# Design review: a minibinder against a Streptococcus gallinaceus RNA ligase family protein

The target was a 2'-5' RNA ligase family protein from Streptococcus gallinaceus. Its site combined strands, loops and flanking helices, and was engaged by a 63-residue, three-helix minibinder.

Target sequence: MYAVILCFDQQVEAAVRAIWRELADKQISDYAAQVRERKPHITLASFDGLENVSDLVLDLEQFCKEISRFAVTFSSVGSFLRSGTVYLSPVLSSELYQCHARVYERLTVSADSLYSPGKWIPHMTLANYLAEDELPAAFALCQNQAQLEGRAVEIQLIKIQKDKQVQVVYQANFQE

Starting binder: RRRRRRRRRRQMEVLREFRRKMRRSGSSSSSSDEEDELIEYLLELQYDPFDVMLILEVKEEQQ

Structure prediction before any mutation:
């Protein structure tokens, strides 16, 4: 399985990792420990197969030459109740919207998905696998730290492997 | 350790729900078709790609 992910500056990363640590300390969620070296991110696209990795890499490289780092604000906490997910919701600015749309245009996979423009719900995951009666504690903790500001600075193309390992196939910073 | 056991229990519940849904829909599948259907099911529930892979790992461990 492959994904294209949006990554952030150290200010956002540090804040999210602090929330992950507190969730683990309070025995609410072990989200950060479920994957080796888990990185705070927003998923822009996910797909099971990729026939021409080299072409996608070249397209993403060109995209990263065309986009500057942009401001991001996280200002609310949301949930996907059916998966027991709690997340930080970003403000869907013009910059974030266009970043997703332009990345999605470069994908050769045209299959309709929850990452398609018009269906995509941008989110920064904080916890998962929560039962309904566990959600209030997670919201209370995350709500106290929900106001984050920083910059989106990087994309990565990753391959997710069964042994809890992530291969970074391509990564690049945005322009200044 | 207690969080890991709770997470595994939840992952097993997700797999049981998937299998129940497949029986109600009248779907029959080979193991490769079942995996693709499970991936689609999990993505529809907004599991991220990392969680999909973790659940597939649990499924393999139960076989």
């Amino acid at each position: 399985m492959y994904a294209v992910i949006l990554c952030f500056d150290q200010q956002v990363e540090a804040a999210v990792r602090a929330i992950w640590r507190e969730l683990a300390d309070k025995q609410i969620s072990d989200y950060a420990a479920q994957v080796r070296e888990r990185k705070p991110h927003i998923t822009l696209a996910s797909f099971d197969g990729l026939e021409n990795v080299s072409d996608l890499v070249l397209d993403l490289e060109q995209f990263c030459k065309e986009i500057s780092r942009f401001a991001v604000t996280f200002s609310s906490v949301g949930s996907f109740l059916r998966s027991g997910t709690v997340y930080l919701s970003p403000v869907l600015s013009s910059e974030l919207y266009q970043c997703h749309a332009r990345v999605y245009e470069r994908l050769t996979v045209s299959a309709d998905s929850l990452y398609s423009p018009g269906k995509w719900i941008p989110h920064m995951t904080l916890a998962n696998y929560l039962a309904e009666d566990e959600l209030p504690a997670a919201f209370a903790l995350c709500q106290n730290q929900a106001q984050l500001e920083g910059r989106a600075v990087e994309i990565q193309l990753i391959k997710i492997q069964k042994d809890k390992q992530v291969q970074v196939v391509y990564q690049a910073n945005f322009q200044e | 350790r207690r969080r890991r056991r709770r997470r595994r229990r939840r992952q097993m519940e997700v797999l049981r729900e998937f299998r129940r849904k497949m029986r109600r829909s009248g779907s029959s599948s080979s193991s490769s078709d079942e995996e693709d259907e499970l991936i689609e099911y999990l993505l529809e529930l907004q599991y991220d790609p990392f969680d999909v892979m973790l659940i597939l790992e649990v499924k393999e461990e139960q076989q």

Every structure and effect on binding described here came from computation, not experiment. Each mutant was built on, and compared with, the parent sequence, meaning the best binder up to that point.

## L43E + L54E

Binder Leu43, in the second helix, grazed target Leu114, while Leu54, in the third, lay against target Gln34 and Lys164. Predicted engagement of the target intensified greatly, and this mutant became the parent sequence.

Glu43 remained peripheral, but Glu54 formed a salt bridge with target Lys164. A carboxylate plausibly suited that lysine better than leucine had, although neither mutation was tested alone.

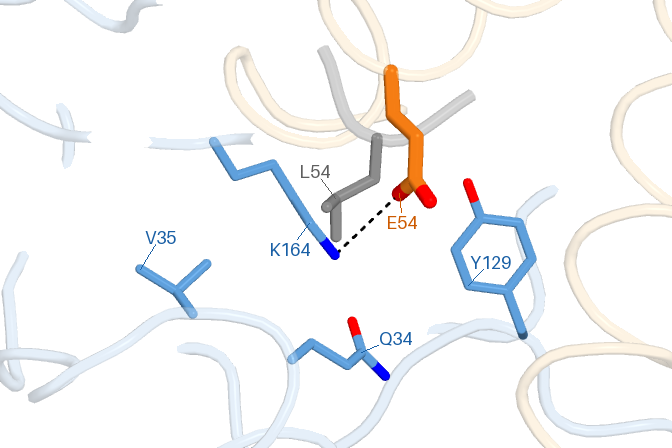
L54E near target Gln34, Tyr129 and Lys164, with the old side chain gray, the new one orange and target residues blue. Throughout, dashed lines are the polar contacts of just the one model drawn; the description keeps to bonds found in a majority of the models.

## E43R + L45E

In the second helix, binder Glu43 skimmed target Ser46, Leu114 and Tyr115. Leu45 rested on target Arg82, its backbone hydrogen-bonded to target Ser83. With these mutations, the modelled association deteriorated sharply, and both were dropped.

Arg43 paired with target Asp48 and Glu45 with target Arg82, but the backbone bond disappeared, as did binder Tyr47's contact with target Tyr129. Exposed salt bridges may have been poor compensation.

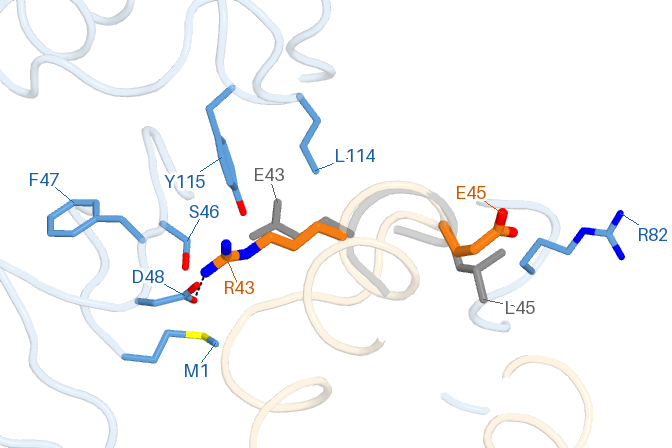
E43R + L45E near target Ser46, Asp48, Arg82 and Leu114.

## P49F + I55M + E57D

Along the third helix, binder Pro49 met target Ser46, Ile55 brushed target Tyr129, and Glu57 contacted target Lys162 and the Asp163 backbone. Introducing these mutations was predicted to lower binding, so the parent sequence stayed.

Phe49 reached target Ala3, Thr43, Ile158 and Ile160, and Met55 settled on target Tyr129. However, the shorter Asp57 lost the backbone hydrogen bond, and binder Phe50 left target Ile158. Those losses, or removing a proline well placed to start the helix, may have outweighed the added packing.

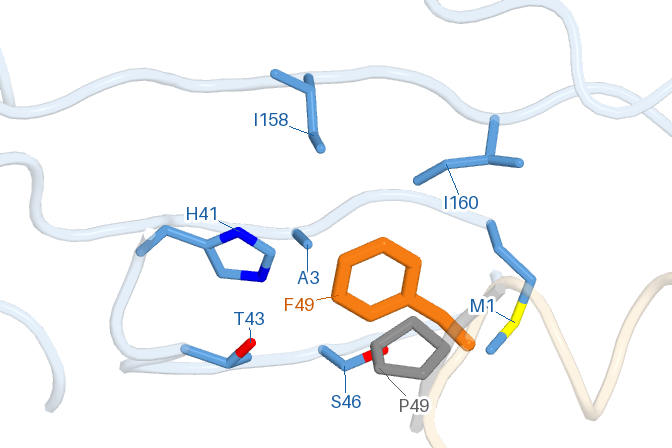
P49F near target Ala3, Thr43, Ser46, Ile158 and Ile160.

## E40Y + I55D

Binder Glu40, in the second helix, had no stable target partner, and Ile55 only brushed target Tyr129. The mutations yielded a binder expected to grip far less firmly, and were discarded.

No reliable pose emerged, leaving the cause uncertain. Aspartate, a charged and poor helix former, may have unsettled the third helix.

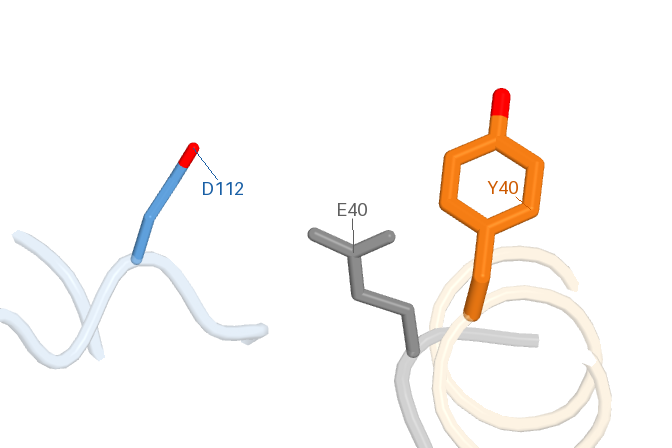
E40Y near target Asp112.

## R3F + F50E

Binder Arg3, in the first helix, hydrogen-bonded to the backbone of target Gln27 and Ile28 and paired with target Glu134. Phe50, in the third, lay among target Val35, Ile158, Ile160 and Val166. This mutant was predicted to bind more tightly and became the parent sequence.

Phe3 spread across the target loop from Gln27 to Asp30. Glu50 retained only target Ile160, while nearby binder Asp48 gained hydrogen bonds to target His123 and Thr125. Either the new loop packing or this polar network could have driven the gain.

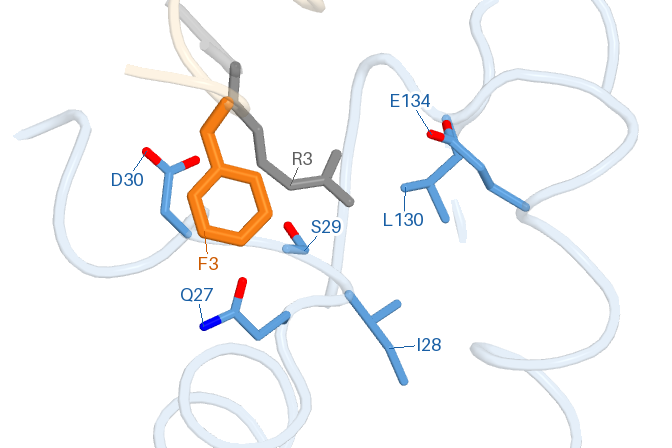
R3F near target Gln27, Ile28, Ser29, Asp30 and Glu134.

## Q46Y + E50F + E54L

Binder Gln46, in the loop before the third helix, leaned on target Phe80 and bonded through its backbone to target Ser83. Glu50 touched target Ile160, and Glu54 paired with target Lys164. Computed engagement waned steeply, and the mutant was rejected.

Its pose was too uncertain to interpret. Both reversions removed acids from a face near target basic residues, but the bulky Tyr46 could also have been responsible.

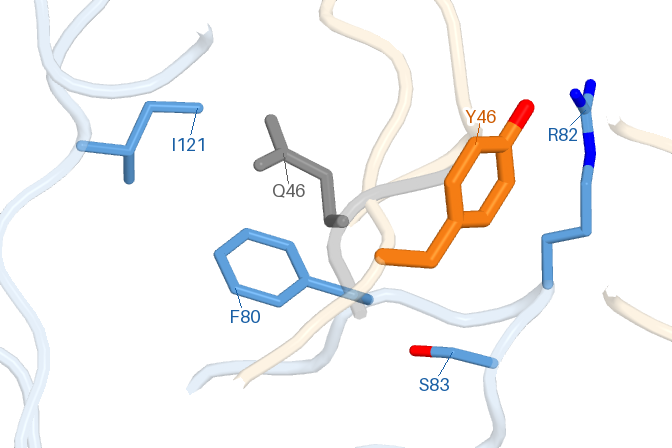
Q46Y near target Phe80, Arg82 and Ser83.

## F3R + Y47S

Binder Phe3 covered the target's Gln27 to Asp30 loop, and Tyr47, in the binder's own loop, lay against target Ser83 and Tyr129. With this pair, the association seemed much weaker in the model, and the parent sequence was kept.

Arg3 missed target Ile28, Ser47 hardly reached target Ser83, and binder Gln46 lost its backbone bond. Removing both rings probably cost packing at separate parts of the site.

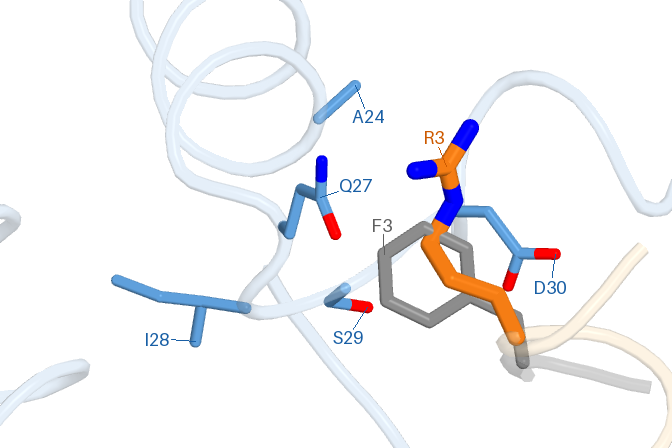
F3R near target Gln27, Ile28, Ser29 and Asp30.

## E40K + E44H

Binder Glu40 made no lasting target contact, and Glu44, also in the second helix, skimmed target Leu114. These mutations were predicted to leave binding essentially intact and were not carried forward.

Lys40 found no partner, and His44 only grazed target Arg82 and Leu114. Binder Leu45 lost its backbone bond without evident cost. Both mutated positions seemed too peripheral for charge to matter much.

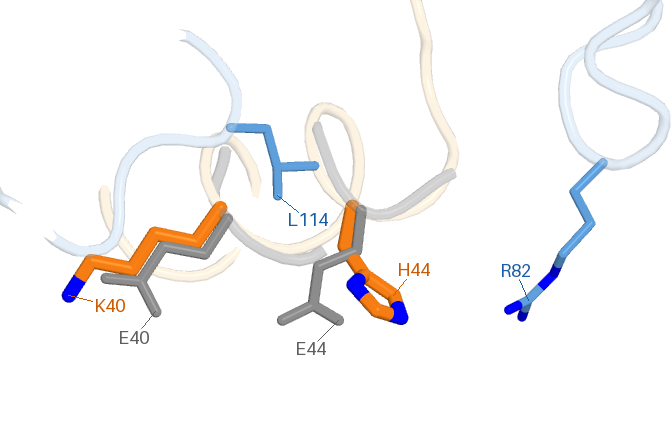
E40K + E44H near target Arg82 and Leu114.

## E43P + L45G + D51V

Binder Glu43 brushed target Leu114, and Leu45 contacted target Arg82 and Ser83. Asp51, in the third helix, hydrogen-bonded to target Asn128 and rested on target Tyr129. The resulting binder had a far weaker predicted grip and was set aside.

The pose shifted, Pro43 and Gly45 made little or no contact, and Val51 kept target Tyr129 but lost the hydrogen bond. Proline and glycine probably also destabilized the end of the second helix.

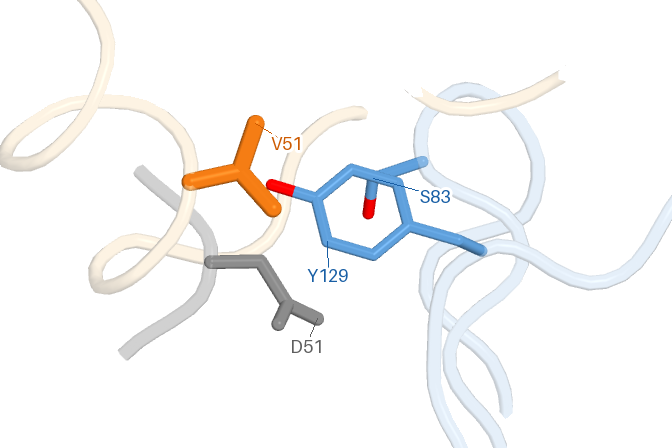
D51V near target Ser83 and Tyr129, with the parent binder overlaid on the mutant's pose.

## Q46G + E60Q

Binder Gln46 contacted target Phe80 and Ser83, while Glu60, late in the third helix, just reached target Lys162. The mutant was modelled to bind about like the parent sequence, which was retained.

Gly46 only skimmed target Phe80, Ser83 and Thr85, and Gln60 had no steady partner. Binder Arg6, Arg10 and Asp48 gained hydrogen bonds, perhaps offsetting the lost contacts.

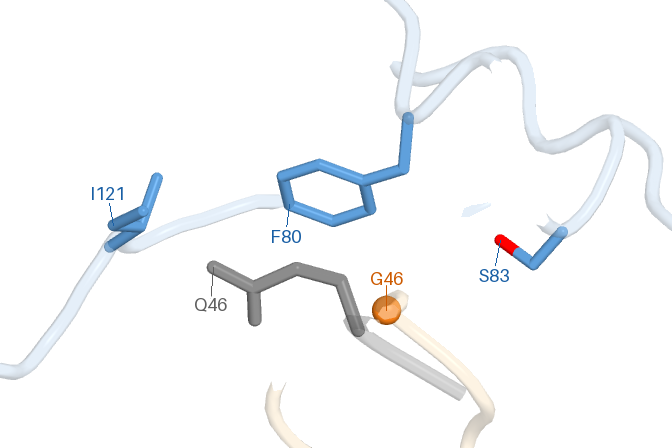
Q46G near target Phe80, Ser83 and Ile121.

## R7H + R10E

In the first helix, binder Arg7 paired with target Asp30 and lay on target Gln34 and Tyr129. Arg10 also met target Tyr129 and bonded to the target's Leu130 backbone. Predicted engagement persisted roughly unchanged, and neither mutation was adopted.

Both replacements still packed against target Tyr129, and binder Glu50 gained a salt bridge to target Arg38. Packing may have mattered more here than positive charge.

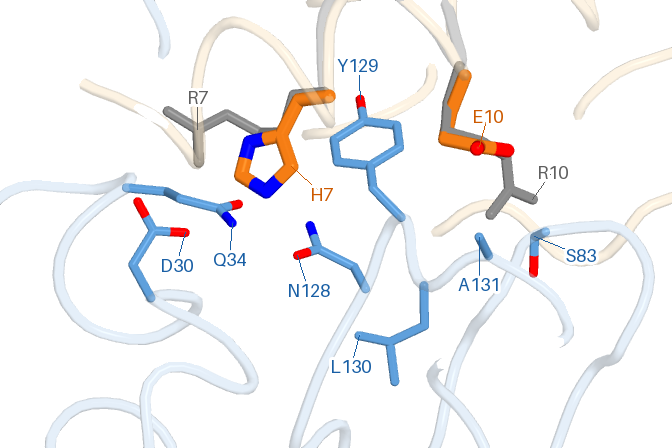
R7H + R10E near target Asp30, Gln34, Tyr129 and Ala131.

## E44D + Q46D

Binder Glu44 grazed target Leu114, and Gln46 contacted target Phe80 and Ser83. With the aspartates, the computed association deteriorated, so the parent sequence stood.

Asp44 brushed target Arg82, and Asp46 preserved the glutamine's contacts. Binder Leu45 lost its backbone bond, but that had been tolerated in E40K + E44H, so the contacts did not explain the decline.

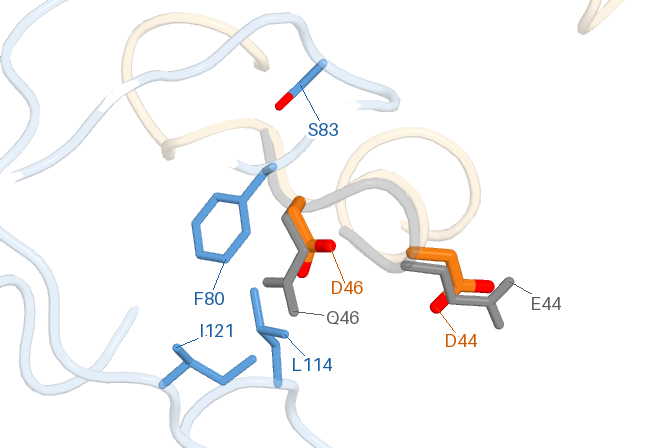
E44D + Q46D near target Phe80, Ser83 and Leu114.

## Q46H + E54D

Binder Gln46 sat against target Phe80 and Ser83, and Glu54 packed and paired with target Lys164. Introducing these mutations was expected to leave binding about intact, and the parent sequence remained.

His46 reproduced the glutamine's contacts, and Asp54 kept the salt bridge with less packing. Preserving those interactions was apparently enough.

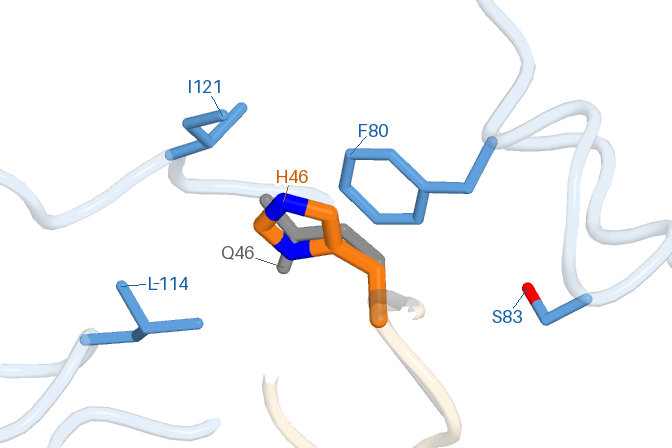
Q46H near target Phe80, Ser83 and Leu114.

## F3R + D36E + Q46Y

Binder Phe3 lay across target Gln27 to Asp30, Asp36 in the second helix sat near the like-charged target Asp48, and Gln46 contacted target Phe80 and Ser83. This combination yielded a binder predicted to grip much less firmly, and it was abandoned.

Glu36 had no stable contact, Arg3 again missed target Ile28, and Tyr46 lost target Phe80 and the backbone bond. F3R and Q46Y had each appeared in another poor mutant, making both suspect without isolating either.

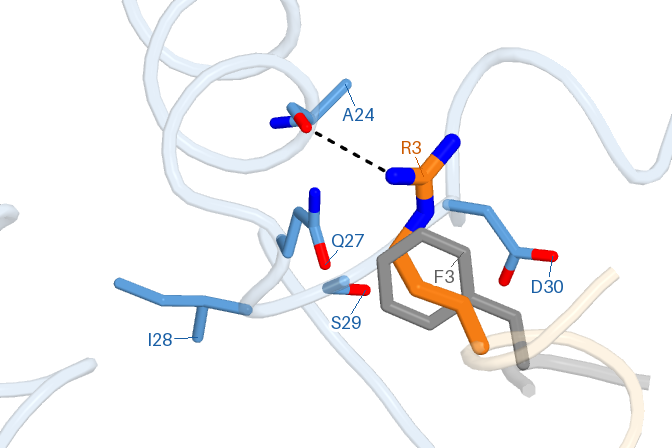
F3R near target Ala24, Gln27, Ile28 and Asp30.

## F3L + R7E + E54Q

Binder Phe3 covered target Gln27 to Asp30, while Arg7 and Glu54 formed salt bridges with target Asp30 and Lys164, respectively. Predicted binding stayed near that of the parent sequence, which was kept.

Leu3 held the loop except for target Ile28, so losing that contact could not alone explain the F3R results. Glu7 hydrogen-bonded to target Gln34 despite the nearby target Asp30, and Gln54 to target Tyr129. These bonds may have compensated for the salt bridges.

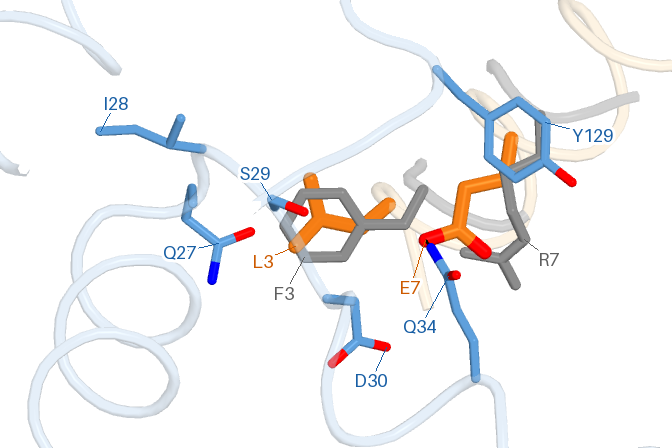
F3L + R7E near target Gln27, Asp30, Gln34 and Tyr129.

## R7Y + E57M + E60V

Binder Arg7 contacted target Asp30, Gln34 and Tyr129. Glu57 engaged target Lys162 and the Asp163 backbone, and Glu60 grazed target Lys162. Modelled engagement waned severely, and the mutations were dropped.

No dependable pose was obtained. Since position 7 had accepted histidine and glutamate, and position 60 glutamine, tyrosine's bulk or the loss of Glu57 was a more plausible cause.

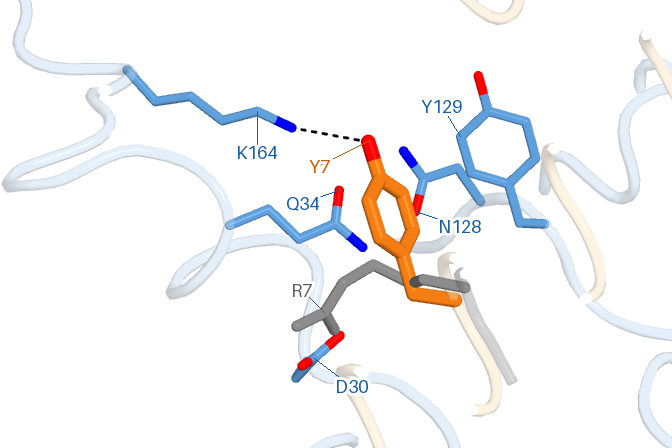
R7Y near target Asp30, Gln34 and Tyr129.

## R2S + Q11I + Q46G

Binder Arg2, near the amino terminus, brushed target Gln27. Gln11, in the first helix, packed and hydrogen-bonded with target Tyr129, and Gln46 contacted target Phe80 and Ser83. With these mutations, the predicted association improved, giving a new parent sequence.

Ser2 had no steady contact, Ile11 lay on target Tyr129, and Gly46 kept the backbone bond. Binder Arg10 added packing on target Leu130 and Ala131. Because Q46G + E60Q had been neutral, a better-seated first helix was a plausible, though unproven, explanation.

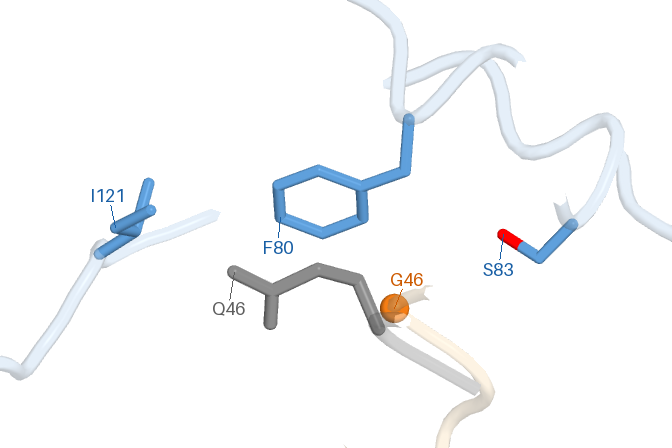
Q46G near target Phe80, Ser83 and Ile121.

## R20E + E40K + E44H

Binder Arg20, in the first helix, and Glu40 lacked stable target contacts, while Glu44 skimmed target Leu114. The mutations were predicted to leave binding largely intact and were not adopted.

Glu20 and Lys40 remained without partners, and His44 still only grazed target Leu114, consistent with positions outside the main interface.

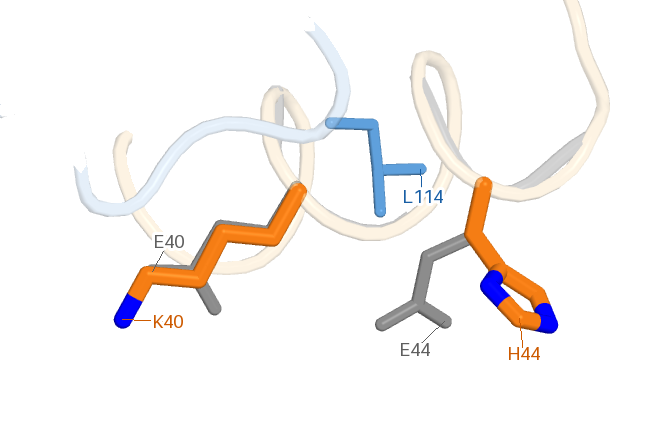
E40K + E44H near target Leu114.

## What the predictions favored

The best design carried R2S + R3F + Q11I + L43E + Q46G + F50E + L54E. It had a confidently modelled interface and far stronger predicted binding than the starting binder.

Final binder: RSFRRRRRRRIMEVLREFRRKMRRSGSSSSSSDEEDELIEYLEELGYDPEDVMEILEVKEEQQ

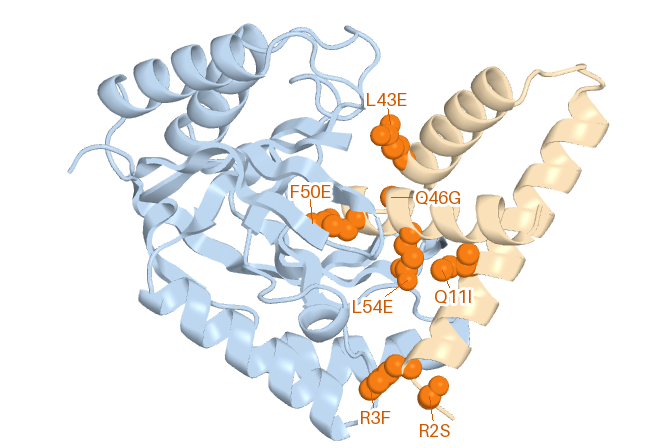
The final complex, with the target pale blue, the binder pale orange and side chains differing from the start as orange spheres.

Target Tyr129 was the hub, surrounded by binder Arg7, Arg10, Ile11, Tyr47, Asp51, Glu54 and Ile55. The predictions favored preserving that packing and placing a hydrophobic residue, phenylalanine or leucine, at binder position 3 over target Gln27 to Asp30.

They also favored a largely acidic face along the third helix and its preceding loop: binder Asp48 for target His123 and Thr125, Glu50 for target Arg38, Asp51 for target Asn128, and Glu57 for target Lys162 and the Asp163 backbone. Binder position 54, near target Lys164, suited an acid or glutamine. Binder Leu45 and Gly46 held target Ser83 through their backbones, while positions 20 and 40 tolerated charge reversal.

Because mutations came in groups, the warnings were provisional. The predictions argued against arginine at binder position 3, tyrosine at 7 or 46, shrinking Tyr47, replacing the third helix's acids with hydrophobic residues, and putting proline or glycine into the second helix.